The target is 5-carboxymethyl-2-hydroxymuconate isomerase from Gammaproteobacteria.

Target sequence: MPHFIMEYSANLDDDLDIPSLFEKLNETAIATGVFPIGGIRTRAVRCEHFRVGEGDPENTFVHLTAKVGAGREPEVLKAASDKVFETFTEQLQPIFDRRYMSIGFEMIELHPERNYRKNNIHEKIAKMKNDA

Starting binder: PSLEEQLEAALAESLARQKEVKAKLKAKKGGGKSSPVLDTELDDAYEFIEISEYQLDRVQKGLGEQEAKNFLSYYHAQ

Here is the predicted structure of the unmutated complex.
């Protein structure tokens, strides 16, 4: 059940292909083998007000946070994190090559007990497999 | 047991668990009351089904052996 939350500076509006980026991020998350397809929730937050580095308004940033369920071994989470960041930077590289851009990523584990879920998308996915 | 057999077992157990938790939810006062614990347990069962199916498909294609082992270690620790 991961959340992927991407915060980005508004001066990237014309540079980002968010649907395409999210498709690649979700494919990578599934391929790590630690995240269920029915639980992945990926979204972007446009930051209209921002200051990056020395304050040049042409500086950009993108920061991705992954909030993941607790309980996996640290080495497993690190490997998944490395793969997610690799995809993230690969997809952003064309922008990075032509803009000043700060790219960041952090994976954080949610509390093992205070993490609640009610989700009927899983049932929809299961029905699609049975009907196929 | 082979890795494939272990994944098949995890999938079968998760499918059975999903049915069990769903039945418990239905039984609570005609199925009308929310249960945060049971709602979360149902979600867990579905998550294990989805990961088990993905890993089984990969292993059957000769891929992802280490990822499947990592999942099974996590699954059995639950």
């Amino acid at each position: 059940m991961p959340h992927f939350i991407m915060e980005y500076s508004a001066n990237l509006d014309d540079d980002l292909d968010i649907p395409s980026l999210f498709e690649k991020l979700n494919e990578t998350a599934i391929a790590t083998g630690v995240f269920p397809i029915g639980g992945i929730r990926t979204r972007a937050v446009r930051c209209e007000h921002f200051r990056v580095g020395e304050g040049d308004p042409e500086n950009t940033f993108v920061h991705l946070t992954a909030k993941v369920g607790a309980g996996r071994e640290p080495e497993v989470l690190k490997a998944a994190s490395d793969k997610v960041f690799e995809t993230f930077t690969e997809q952003l590289q064309p922008i990075f090559d032509r803009r000043y851009m700060s790219i960041g990523f952090e994976m954080i584990e949610l509390h093992p007990e205070r993490n609640y879920r009610k989700n009927n998308i899983h049932e929809k996915i299961a029905k699609m497999k049975n009907d196929a | 047991p082979s890795l494939e057999e272990q994944l098949e077992a995890a999938l079968a157990e998760s499918l059975a668990r999903q049915k069990e938790v769903k039945a418990k939810l239905k039984a609570k006062k005609g199925g009308g009351k929310s249960s945060p614990v049971l709602d979360t347990e149902l979600d867990d069962a579905y998550e294990f089904i989805e990961i088990s199916e993905y890993q089984l498909d990969r292993v059957q294609k000769g891929l992802g052996e280490q990822e499947a082992k990592n999942f099974l270690s996590y699954y059995h620790a639950q």

All structures and binding outcomes here are computed rather than measured, so experiments might show something different.

## Variant 1

What does E53Q/Y74D do to the starting binder?

Prediction: Predicted binding is about the same, so the start remains the incumbent. Binder Gln53 rests against target Lys129 instead of forming a salt bridge. Asp74 keeps the tyrosine's contact with target Arg72 but not with Gly71. Neither lost interaction seems essential.

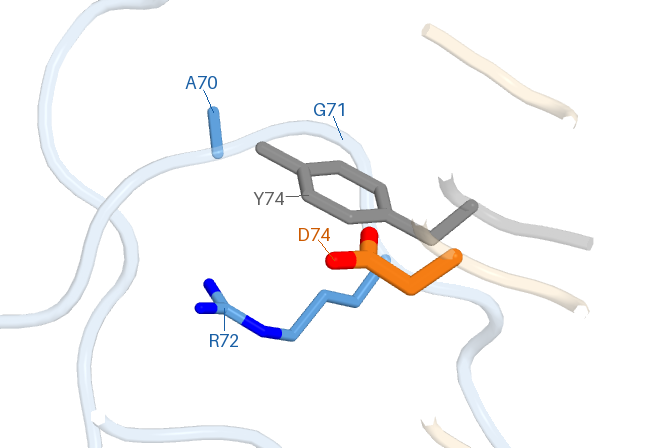
Y74D beside target Gly71 and Arg72, with the old side chain gray, the new one orange and target residues blue. Here and below, any dashes link polar atoms that lie close in one sampled model; the text goes by what most predictions agree on, which may be fewer bonds.

## Variant 2

How does E50I compare with the incumbent?

Prediction: It is a poorer predicted binder and is dropped. Binder Glu50 hydrogen-bonds to target His122 and the Gly38 backbone. Isoleucine lies against target Pro36 and His122 but cannot supply those bonds, suggesting that this site needs a polar partner.

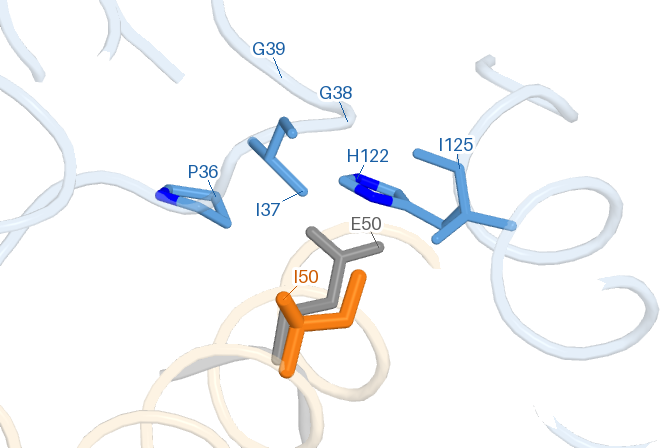
E50I among target Pro36, Gly38 and His122.

## Variant 3

What follows from I51M/N70E?

Prediction: Predicted binding is stronger, and this becomes the incumbent. Binder Met51 touches target Pro36 without isoleucine's Phe35 contact, while Glu70 meets target Val76 as asparagine did. Binder Tyr54 shifts from target Ile30 to Gly33 and gains a hydrogen bond to the Ala31 backbone. That adjustment may help, but neither mutation can take the credit alone.

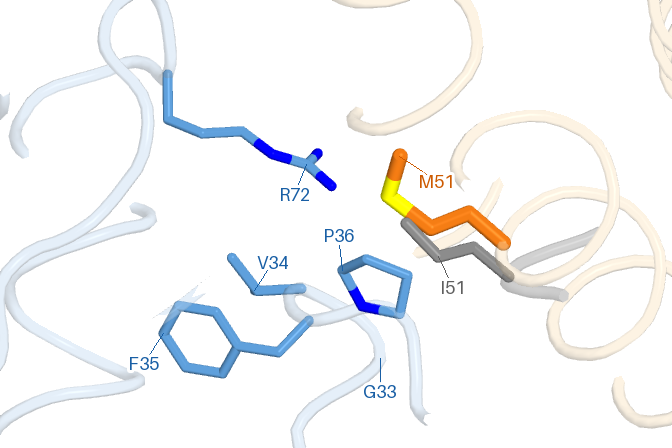
I51M beside target Val34, Phe35 and Pro36.

## Variant 4

Does E53D/E70K change the picture?

Prediction: This is a much poorer predicted binder, and the incumbent stays. Binder Asp53 preserves the salt bridge to target Lys129, but Lys70 loses touch with target Val76. The bridge from binder Lys22 to target Glu123 also disappears. The charge reversal could be responsible, though the shorter acid may contribute.

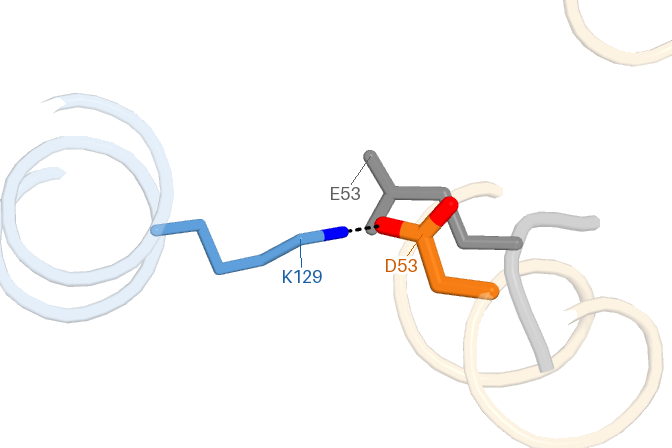
E53D near target Lys129.

## Variant 5

What happens with the charge reversals K22E/E50K?

Prediction: Predicted binding is far weaker, and the pair is rejected. The binder cannot be placed reliably, so its new contacts are unknown. Plausibly, binder Glu22 repels target Glu123, the lysine's former partner, while Lys50 cannot accept the hydrogen bonds that glutamate did.

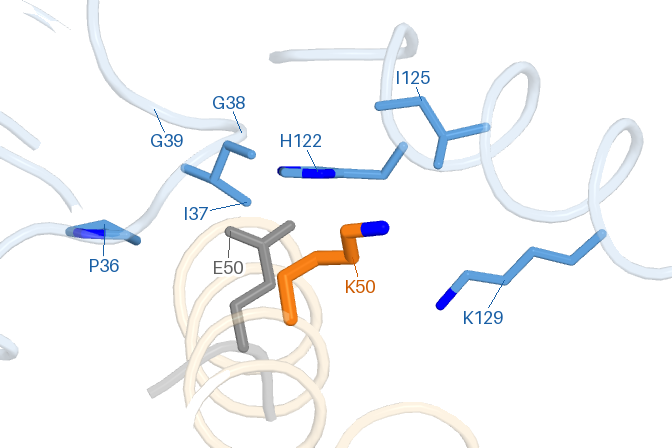
E50K with target Gly38, His122 and Lys129.

## Variant 6

How does the binder fare with Y54N/F71E?

Prediction: It becomes a far poorer predicted binder, so neither mutation is kept. Binder Asn54 loses the tyrosine's hold on target Ala31 and Gly33. Glu71 meets target Val34 and forms a salt bridge with Arg72, which phenylalanine only grazed. These gains apparently cannot offset the losses, which include binder Glu50's bond to target Gly38.

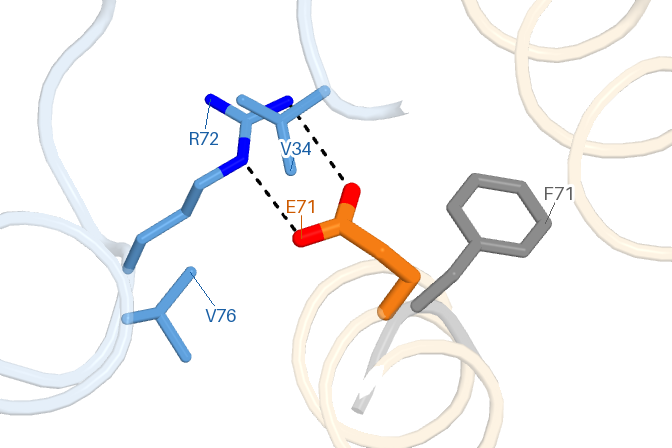
F71E near target Val34, Arg72 and Val76.

## Variant 7

What is the effect of T40I/E47M?

Prediction: Much weaker predicted binding leaves the incumbent in place. Binder Ile40 leans on target Tyr116 but lacks threonine's hydrogen bonds to the Arg117 backbone. Met47 still touches target Met1 and Pro36, without glutamate's bond to the Met1 backbone. Nonpolar contact seems a poor substitute for these bonds.

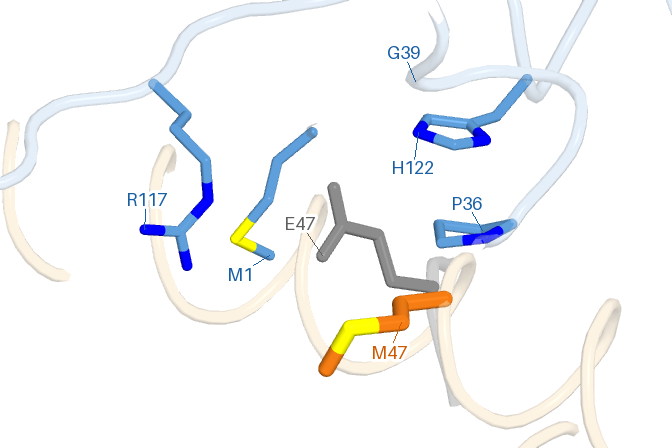
E47M among target Met1, Pro36 and Arg117.

## Variant 8

Does S52A make a difference?

Prediction: Predicted binding is essentially unchanged, and serine stays. Neither side chain at binder position 52 makes lasting contact with the target, which probably explains why the hydroxyl is dispensable.

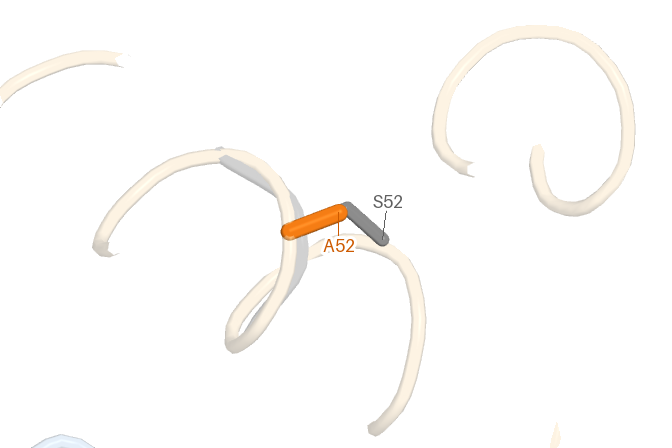
S52A, with no target residue close enough to draw.

## Variant 9

Where does A45T/E70N stand?

Prediction: The variant is a poorer predicted binder and is set aside. Binder position 45 stays clear of the target, and position 70 still touches target Val76, so the local contacts offer no explanation. Elsewhere, binder Lys22 loses target Glu123 and binder Glu50 loses target Ile37, hinting at an indirect effect.

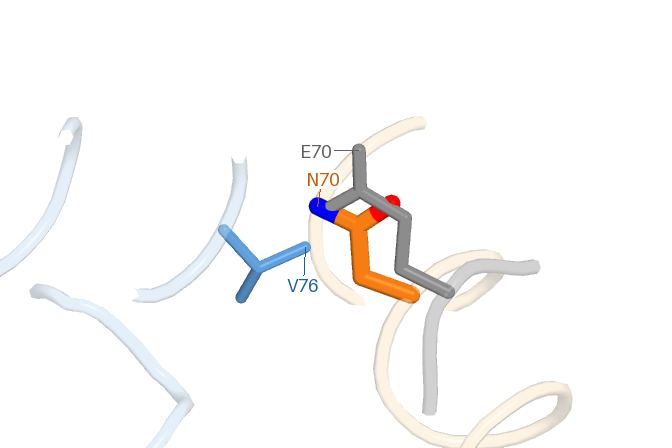
E70N beside target Val76.

## Variant 10

What comes of D44Q/M51V?

Prediction: Predicted binding is much weaker, and the incumbent holds. Binder Gln44 replaces aspartate's salt bridge to target Arg117 with a hydrogen bond, while the smaller Val51 still reaches target Pro36. The lost charge, valine's poorer fit in a helix, or both could be to blame.

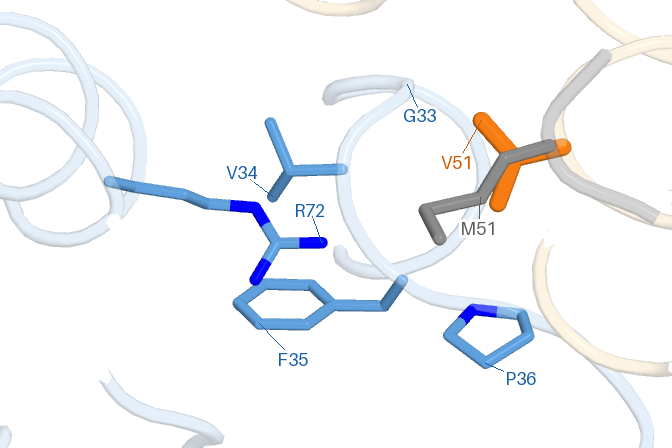
M51V near target Phe35 and Pro36.

## Variant 11

How does F71Q fare on its own?

Prediction: It gives a poorer predicted binder, so phenylalanine stays. Binder Gln71 turns a marginal contact with target Arg72 into a hydrogen bond, but binder Lys22 loses its bridge to target Glu123. The aromatic ring may support the binder's own fold, an idea consistent with variant 6.

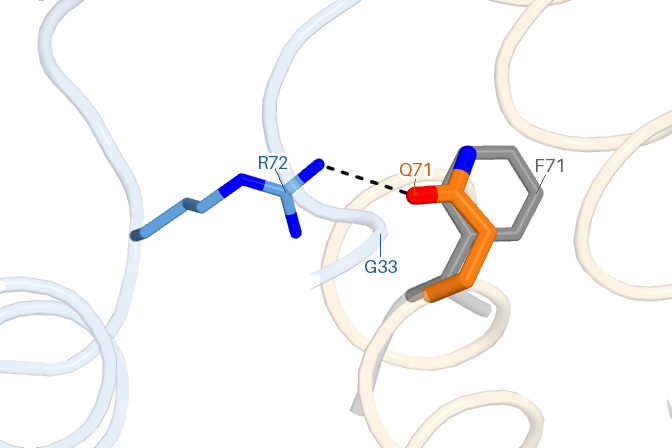
F71Q near target Gly33 and Arg72.

## Variant 12

What if the binder carries P36V/Y54R?

Prediction: Predicted binding is far weaker, and both mutations are discarded. Binder Val36 touches target Tyr116 just as proline did. Arg54 trades the tyrosine's contacts at target Ala31 and Gly33 for Ile30, and binder Glu50 lets go of target His122. With variant 6, this suggests a preference for tyrosine at 54, although neither variant isolates it.

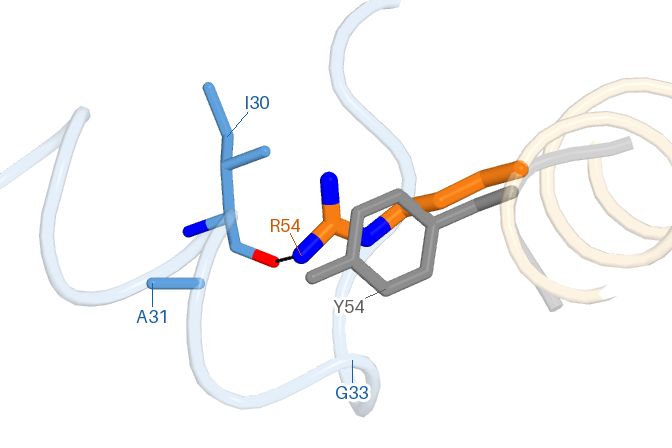
Y54R beside target Ile30, Ala31 and Gly33.

## Variant 13

How does T40N/D43L compare?

Prediction: A much poorer predicted binder results, and it is not kept. Binder Asn40 still hydrogen-bonds to the target's Arg117 backbone and adds Asn115. Leu43 lies along target Arg117, Lys118 and Asn119, but forfeits aspartate's salt bridge to Arg117 and hydrogen bond to His122. Removing an acid from this basic patch is the likelier cause.

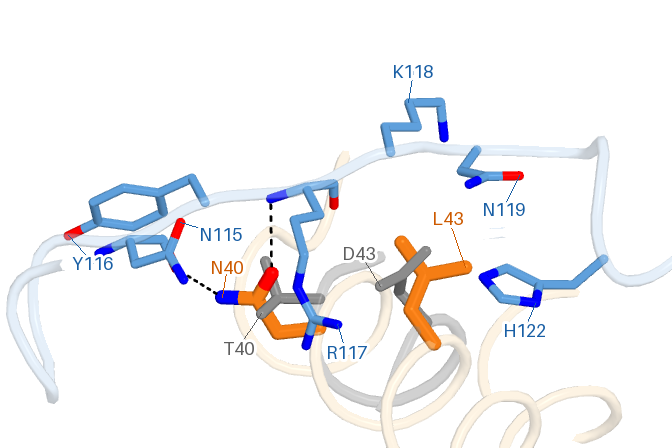
T40N/D43L among target Asn115, Arg117, Lys118 and His122.

## Variant 14

What does K28V/Q55N do?

Prediction: It yields a better predicted binder, which becomes the incumbent. Binder position 28 has no stable target contact before or after. The shorter Asn55 keeps glutamine's hydrogen bond to the target's Gly33 backbone and also nestles against that residue. Binder Met51 adds target Val34 and Phe35, and binder Glu47 regains a salt bridge to target Arg117. A closer fit may explain the gain, though the mutations' shares are unknown.

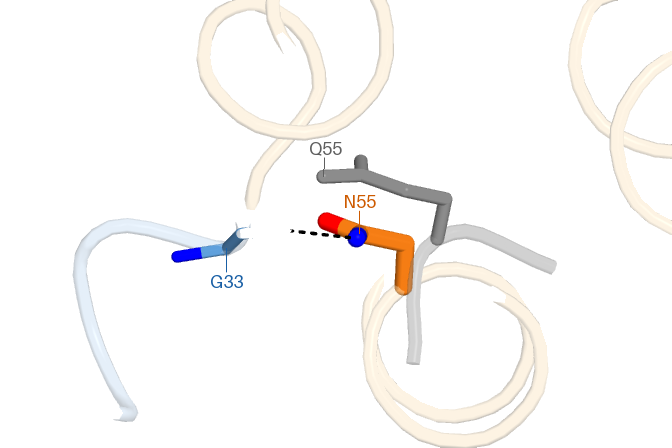
Q55N beside target Gly33.

## Variant 15

What happens with E70N alone?

Prediction: Predicted binding is stronger, so the new incumbent returns to the starting asparagine. Either side chain touches target Val76, and the contacts do not explain the gain. The result casts suspicion on A45T in variant 9, although the background differs.

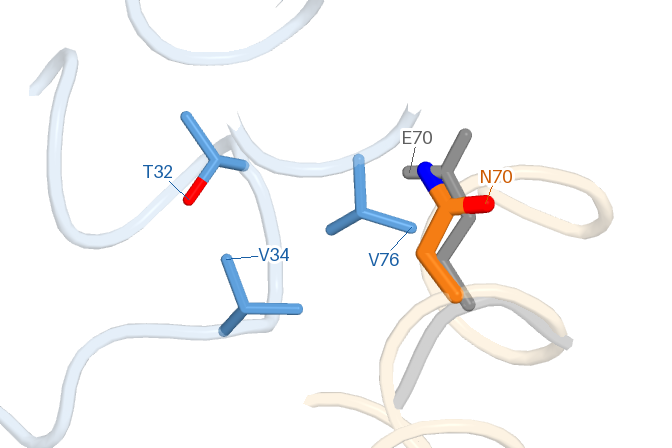
E70N with target Thr32, Val34 and Val76.

## Variant 16

Does K22R/R58M alter the outcome?

Prediction: This is a comparable predicted binder, and the incumbent stays. Binder Arg22 gives up lysine's salt bridge to target Glu123, while position 58 remains out of steady contact. The bridge therefore seems dispensable, and its loss alone is unlikely to explain earlier setbacks.

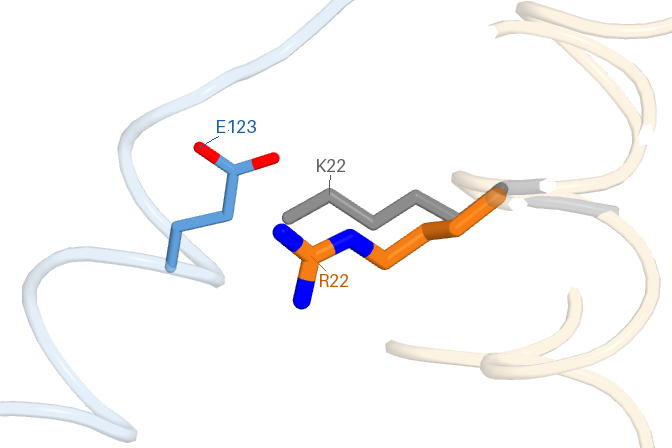
K22R near target Glu123.

## Variant 17

How does E50L/A77S fare?

Prediction: With weaker predicted binding, it does not replace the incumbent. Binder Ser77 hydrogen-bonds to the backbone of target Gly71, a residue alanine only brushed. Leu50 still touches target Pro36 and His122 but loses glutamate's hydrogen bonds to Gly38 and His122. As with E50I, the missing polar bonds are the probable cost.

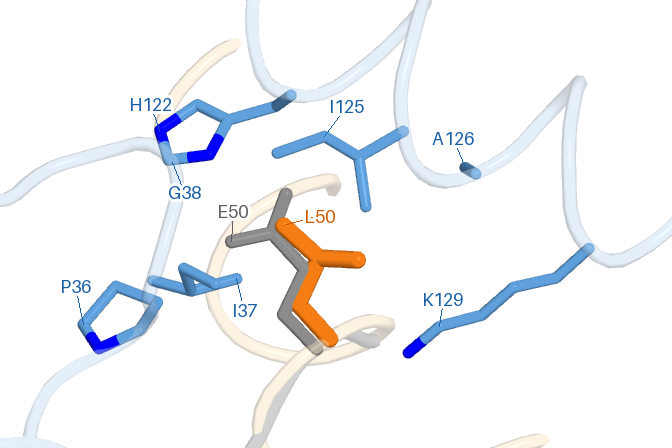
E50L among target Pro36, Gly38 and His122.

## The resulting design

Variant 15 is the best overall. It differs from the start by K28V/I51M/Q55N, and its predicted binding is far stronger, with a confidently modelled interface.

Final binder: PSLEEQLEAALAESLARQKEVKAKLKAVKGGGKSSPVLDTELDDAYEFIEMSEYNLDRVQKGLGEQEAKNFLSYYHAQ

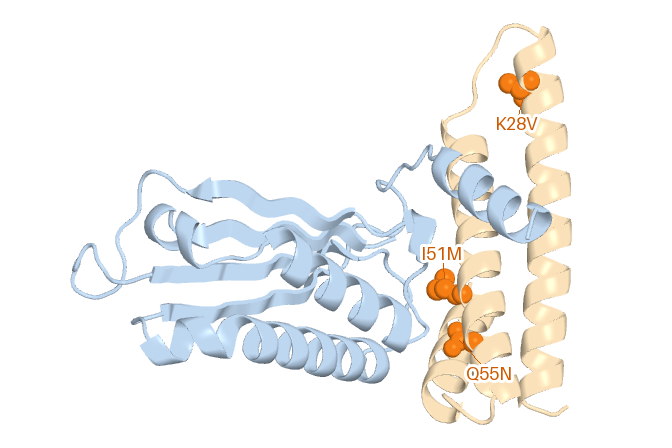
The final complex, with the target pale blue, the binder pale orange and side chains that differ from the start as orange spheres.

## What does this target want from a binder?

The predictions favor an interface carried by the binder's second helix, beginning with a polar, acidic stretch. Binder Asp43, Asp44 and Glu47 pair with target Arg117, binder Asp39 pairs with target Lys118, and binder Thr40 hydrogen-bonds to the target backbone. The clearest preference is for binder Glu50, whose carboxylate engages target Gly38 and His122.

Farther along, the favored arrangement puts flexible, nonpolar Met51 against target Val34 to Pro36, aromatic Tyr54 against target Ile30, Ala31 and Gly33, and the short amide of Asn55 at target Gly33. Those choices, like binder Val28, rest on paired mutations. On the binder's third helix, single mutations support neutral Asn70 over glutamate and Phe71 over glutamine.

The predictions argue against replacing the central acids with hydrophobic or basic residues, or trading binder Tyr54 and Phe71 for nonaromatic polar ones. Binder positions 22, 52, 53, 58 and 74 tolerate at least some change. A new hydrogen bond or salt bridge does not ensure stronger predicted binding, especially when central contacts are lost along the way.